Biochemist: An aspartate sits among histidines on a strand of this target, the bacterial enzyme 6-carboxy-5,6,7,8-tetrahydropterin synthase. The target sequence is: MILSTRRYRFAAAHVLANPALPDDENRRIYGKCANPNGHGHDYGLEVTVTGTVDPVTGSIVPQELLDSIVRERVLDRLSHRMLNADPLFADRVPTAENIALAVRESLEKPLEDAAGVRLVNVRVVETPRNFFDHGEAP

The starting design, a 68-residue minibinder, is: NDGVKMVTYVFEDGRVTVTILDEDDDEQEYSAPIIGNTLYFLKAYDPDDPDTVILEDLDGNEATAKKI

The predicted pose of the binder on its target:
């Protein structure tokens, strides 16, 4: 299976709070991320796809096509924003895990429809030692 | 992005505090007042000029954050 991985970055803010819990419990569980005015990160985003190798170009997908889909569906939507305000997070707290899930949901069909590739994995990197995958492990 | 492992932001009391972890695992903190009701994120960091960083909001409006 031939894989292609592209890396992106974006900065965003979030508030991590379970509304069923008191404020002191949310602060204990989520720490700084329970700050009601927001806590932010520079996120890394890795998108891994697979598909048929084009015998003329030798690639699974034109890089610019893949990048344009990710930019339109994810980066332009999430970058420099409060994630809690996006409908993607109306019913789920924007933890790194849920960000990766939301990104996968936003990309899977557009990548298949526009680029003819299957989304294998989405990785969201919040710190060098704290990253979250949604999809098949590469 | 050179020399930076991680960037985090705290938005509180009308200020943004930016924490930058460099490649040597040293932390540097910068602060700026928030103008209007907006979120600021790191635009420019120069490790050779470490006294300030440039932040920007969604619309590209810049703020200068000073080392604390």
């Amino acid at each position: 299976m031939i894989l292609s991985t592209r890396r992106y970055r974006f900065a965003a803010a979030h508030v991590l709070a379970n509304p069923a819990l008191p404020d002191d419990e949310n602060r204990r569980i989520y720490g700084k991320c329970a700050n009601p005015n927001g806590h932010g990160h520079d996120y890394g985003l890795e998108v891994t796809v697979t598909g048929t190798v084009d015998p003329v170009t030798g690639s699974i997908v034109p890089q610019e096509l893949l990048d344009s889909i990710v930019r339109e569906r994810v980066l332009d939507r999430l970058s420099h924003r409060m994630l809690n305000a996006d409908p993607l997070f109306a019913d789920r707290v924007p933890t790194a895990e849920n960000i990766a899930l939301a990104v996968r949901e936003s990309l899977e069909k557009p990548l298949e429809d526009a680029a003819g590739v299957r989304l294998v994995n989405v990785r969201v990197v919040e710190t060098p030692r704290n990253f979250f995958d949604h999809g098949e492990a590469p | 992005n050179d020399g930076v492992k991680m960037v985090t932001y705290v938005f509180e009391d009308g200020r943004v505090t930016v924490t930058i972890l460099d490649e040597d695992d040293d932390e540097q903190e910068y602060s700026a007042p928030i103008i209007g009701n907006t979120l600021y994120f790191l635009k420019a960091y120069d490790p050779d000029d470490p006294d300030t960083v440039i932040l920007e909001d969604l619309d590209g409006n810049e703020a200068t954050a000073k080392k604390i």

How do they meet?

Structural biologist: That aspartate is D42. The binder's first strand pairs with the target backbone, V7 with target D42, Y9 with G40, and F11 with G38. Binder F41 lies against target A11, A12, A13 and H80, while binder L39 and L58 meet the target loop around R81. All structures and binding outcomes here are computational estimates, and none has been measured.

Biochemist: Does V to K at position 7, together with E to K at position 56, undermine what the starting design does well?

Structural biologist: Yes, predicted binding is far weaker. Binder K7 gains a salt bridge to target D42 but sits near the positive target R9, and binder Y9 loses its hold on D42. Position 56 only grazes target H80 either way. Charge repulsion and disturbance of Y9 may contribute, though the substitutions can't be separated.

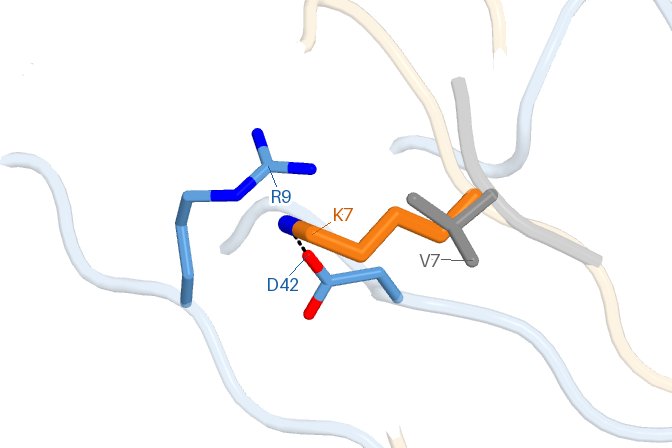
V to K at position 7 near target R9 and D42, with the old side chain gray, the new one orange and target residues blue. These views use one predicted model apiece and draw its polar contacts as dashes; only those that persist from model to model count as bonds in the text.

Biochemist: What's the verdict on D to N at position 26?

Structural biologist: Favourable: predicted binding improves, and this becomes the running best. Neither side chain on this third strand keeps contact with the target, and binder F11 loses its packing against target G38. A negative charge is gone, but the contacts don't explain the gain.

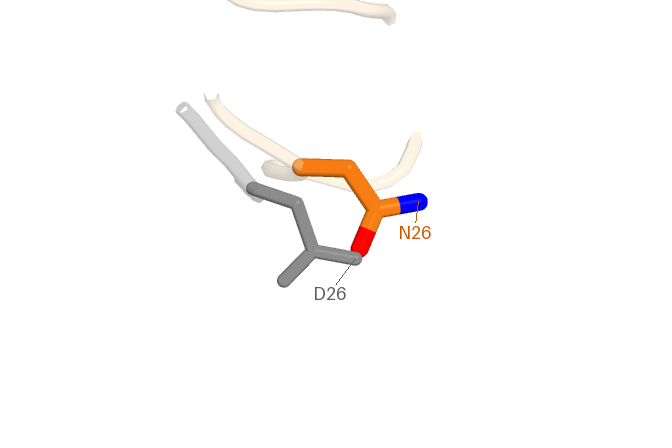
D to N at position 26, with no target residue close enough to draw.

Biochemist: What's the effect of V to D at position 7 with F to G at position 41?

Structural biologist: Strongly negative in the prediction, with no reliable placement of the binder. Glycine removes the fourth-strand ring that covers the target's alanine patch, and aspartate would put a negative charge beside target D42. Either or both could be responsible.

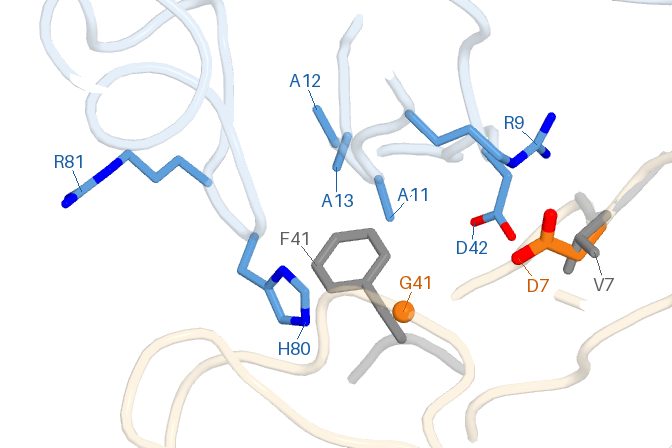
F to G at position 41 and V to D at position 7, laid onto the earlier pose, with target R9, A11 to A13, D42, H80 and R81.

Biochemist: Does Y to V at position 9 undermine the running best?

Structural biologist: Yes, modelled binding falls sharply. Tyrosine lies along target G40, H41 and D42 and hydrogen-bonds to D42. Valine keeps only the backbone bond and packing at G40, presumably because it is too short to reach further. Binder L39 also loses touch with target A13.

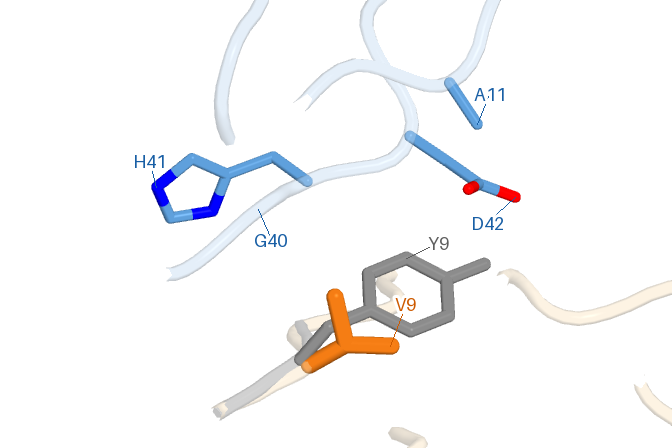
Y to V at position 9, with target A11, G40, H41 and D42.

Biochemist: What's the verdict on N to E at position 1 plus F to H at position 41?

Structural biologist: Unfavourable, with much weaker predicted binding and an uncertain pose. In the running best, binder N1 only brushes target R9 and D42, whereas F41 rests on the alanine patch. A more polar ring may suit those methyl groups poorly, but this variant doesn't isolate it.

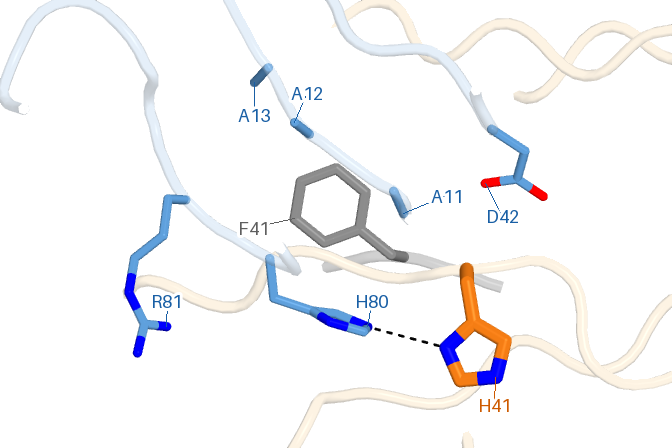
F to H at position 41, with target A11 to A13, D42, H80 and R81.

Biochemist: What does Y to Q at position 9 do to binding?

Structural biologist: The computed effect is strongly negative, and no dependable pose emerges. Glutamine can form hydrogen bonds, but it probably can't replace the broad ring surface that tyrosine lays on the target strand.

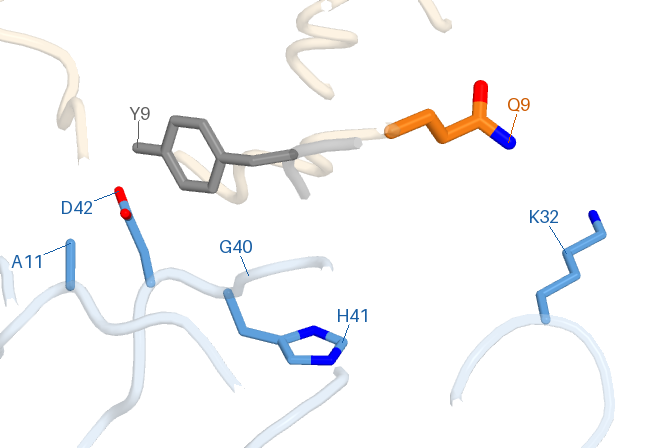
Y to Q at position 9, laid onto the earlier pose, with target A11, K32 and G40 to D42.

Biochemist: Does E to M at position 56 set the running best back?

Structural biologist: Yes, predicted binding is weaker. On the binder's fifth strand, glutamate and methionine alike only skim target H80. The substitution trades a charge for a hydrophobic side chain, but the contacts offer no clear cause for the loss.

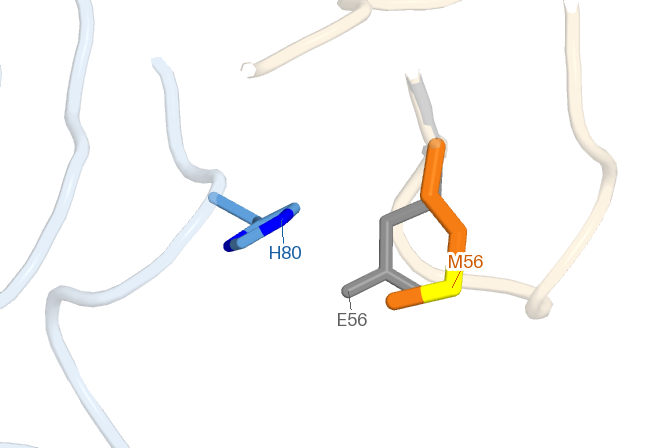
E to M at position 56, with target H80.

Biochemist: And the verdict on Y to N at position 9?

Structural biologist: Unfavourable: expected binding is far weaker, and the binder can't be placed with confidence. Asparagine is shorter still than glutamine, so it likely also fails to cover target H41 and D42 as tyrosine does.

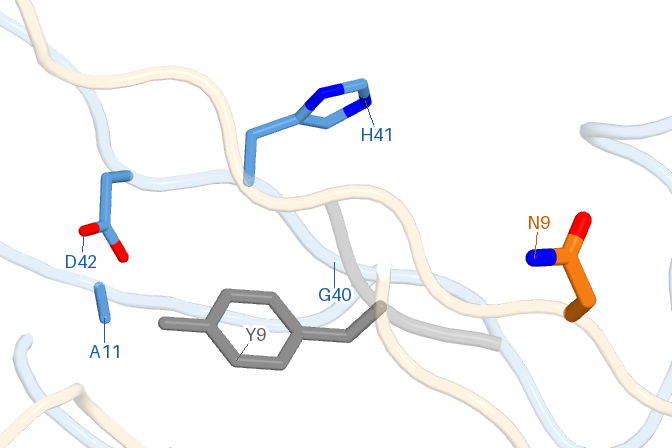
Y to N at position 9, laid onto the earlier pose, with target A11 and G40 to D42.

Biochemist: What's the effect of V to Q at position 10?

Structural biologist: Positive, by prediction, so Q10 joins N26 in the running best. Valine on this first strand hardly reaches target N35, G38 or H39. Glutamine rests against N35 and hydrogen-bonds to H39, while binder F11 gains packing against target A13 and G38. A longer side chain with an amide tip seems to suit these polar neighbours.

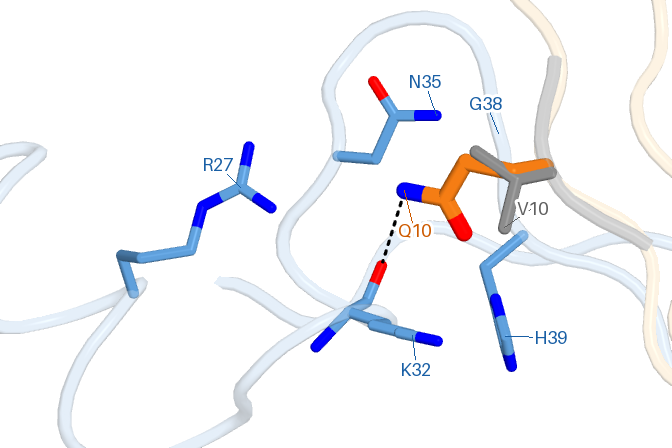
V to Q at position 10, with target R27, K32, N35, G38 and H39.

Biochemist: Does V to H at position 7 undermine what the running best does well?

Structural biologist: Yes, severely, in the model. Histidine keeps valine's backbone pairing and packing with target D42 and adds a hydrogen bond to it. However, binder K5 loses contact with target P128, and binder L58 with target R81. The bulkier side chain may shift the fit at a cost the new bond doesn't repay.

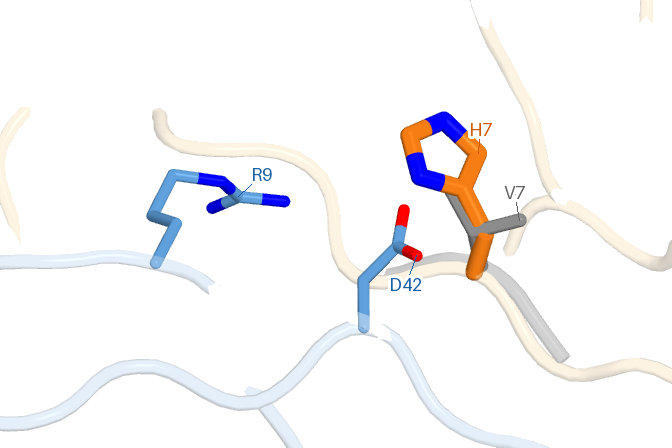
V to H at position 7, with target R9 and D42.

Biochemist: What's the verdict on F to Q at position 41?

Structural biologist: Unfavourable, with far weaker computed binding. Glutamine still meets target A11 and H80 but gives up A12 and A13, and binder F11 loses A13 too. With position 41 changed alone, this suggests that the alanine patch needs a broad nonpolar partner.

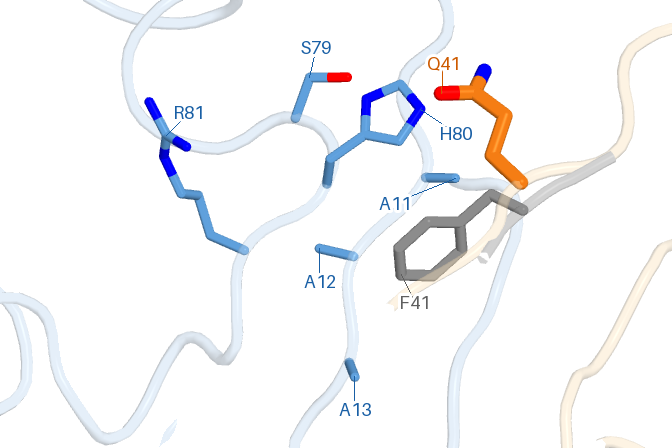
F to Q at position 41, with target A11 to A13 and S79 to R81.

Biochemist: What's the effect of M to E at position 6 together with L to R at position 42?

Structural biologist: Positive: predicted binding improves, and both enter the running best. Binder E6 lies against target T127 and P128 as methionine does. On the fourth strand, L42 has no lasting target contact, whereas R42 forms a salt bridge with target D42. That bridge may outweigh the nearby positive target R9 and binder K5's lost contact with P128, but neither substitution can take sole credit.

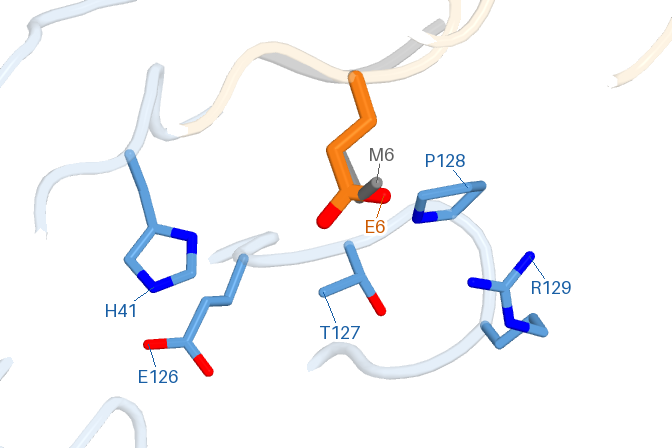
M to E at position 6, with target H41, E126, T127, P128 and R129.

Biochemist: Does D to S at position 57 undermine that design?

Structural biologist: Yes, expected binding drops steeply, leaving no trustworthy pose. Binder D57 only grazes target H80, so direct contacts don't account for it. The aspartate might support the binder's own structure around its fifth strand, but that is conjecture.

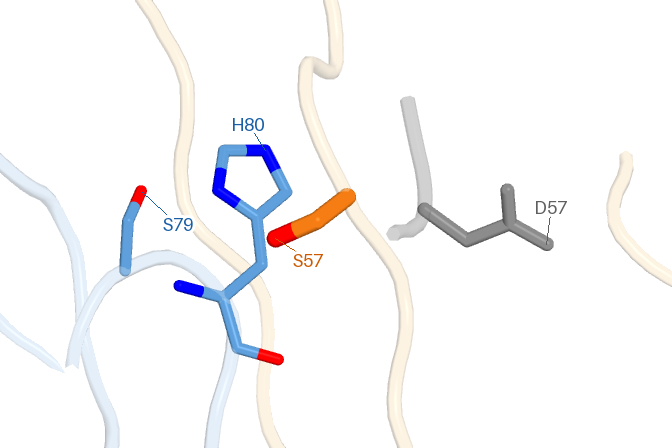
D to S at position 57, laid onto the earlier pose, with target S79 and H80.

Biochemist: What's the verdict on F to I at position 11?

Structural biologist: Unfavourable, with weaker modelled binding. Isoleucine keeps the backbone bonds to target N35 and G38 and the packing against N37 and G38, but misses A13. Binder Q10 also loses a hydrogen bond to the backbone of target K32, although binder K5 regains target P128. The ring's longer reach probably matters.

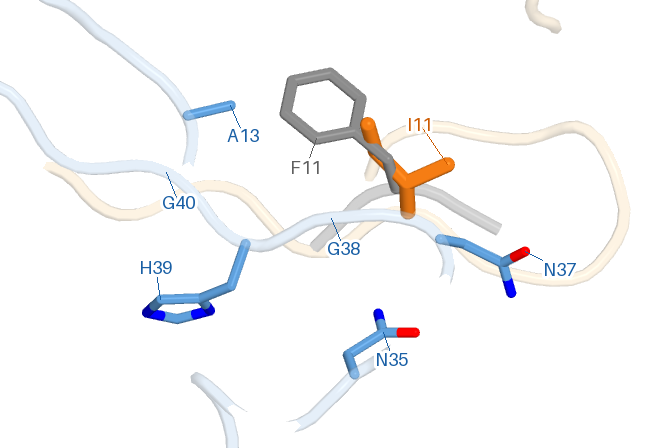
F to I at position 11, with target A13, N35 and N37 to G40.

Biochemist: How does Y to I at position 9 affect binding?

Structural biologist: Very negatively, by prediction, and the pose is unresolved. Hydrophobicity alone apparently can't stand in for tyrosine, with its flat ring along the target strand and its hydrogen bond to target D42.

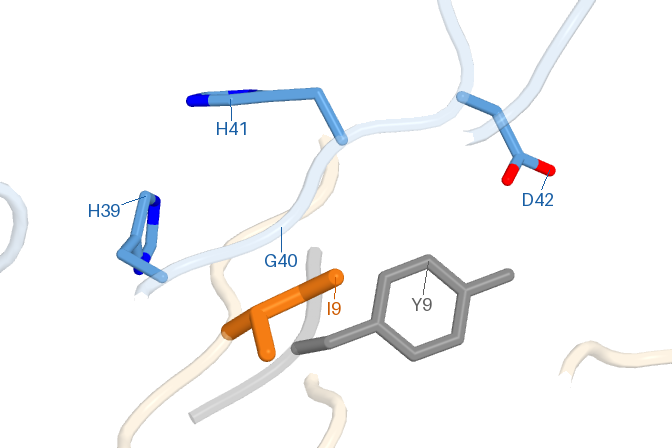
Y to I at position 9, laid onto the earlier pose, with target H39 to D42.

Biochemist: Does D to R at position 13 undermine the running best?

Structural biologist: No, it keeps pace in predicted binding, and the running best retains D13. Either side chain in this binder loop only brushes target N37, which may be why reversing the charge matters so little.

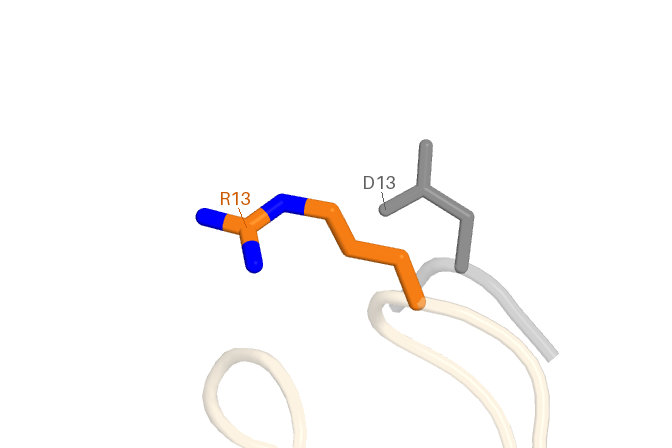
D to R at position 13, with no target residue close enough to draw.

Biochemist: Which design comes out best overall?

Structural biologist: The one carrying M to E at position 6, V to Q at position 10, D to N at position 26 and L to R at position 42. Its predicted binding is far better than the starting design's, and its interface is modelled with confidence. Its sequence is: NDGVKEVTYQFEDGRVTVTILDEDDNEQEYSAPIIGNTLYFRKAYDPDDPDTVILEDLDGNEATAKKI

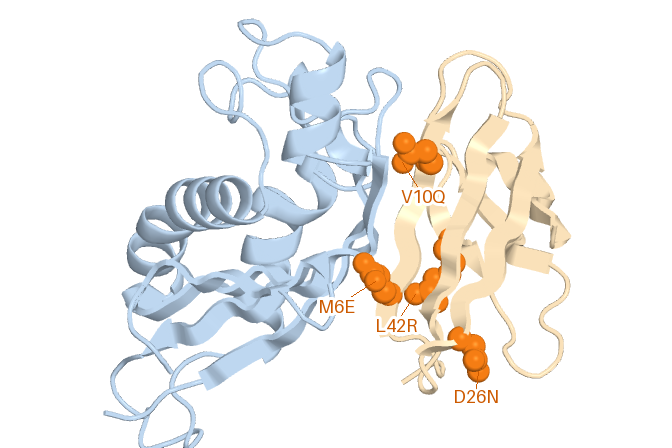
The whole final complex, with the target pale blue, the binder pale orange and side chains that differ from the start as orange spheres.

Biochemist: So what does this target want from a binder?

Structural biologist: The predictions favour a strand that pairs with the backbone of target G38, G40 and D42. Along it, they prefer a compact valine at binder position 7, tyrosine at 9 to cover the target strand and bond to D42, glutamine at 10 to reach target K32, N35 and H39, and phenylalanine at 11 to reach target A13. Beside that strand, they favour a nonpolar ring at binder position 41 over the alanine patch, with binder L39 and L58 against the target's H80 to M82 loop. Binder E6 and R42 are favoured as a pair, with the arginine bridging to target D42.

They disfavour polar amides or branched aliphatic residues at binder position 9, bulkier or charged residues at 7, isoleucine at 11, and polar or tiny residues at 41, although some of the evidence at 7 and 41 comes from paired substitutions. They also favour keeping binder N26, E56 and D57, so a residue that makes little contact with the target isn't necessarily free to change.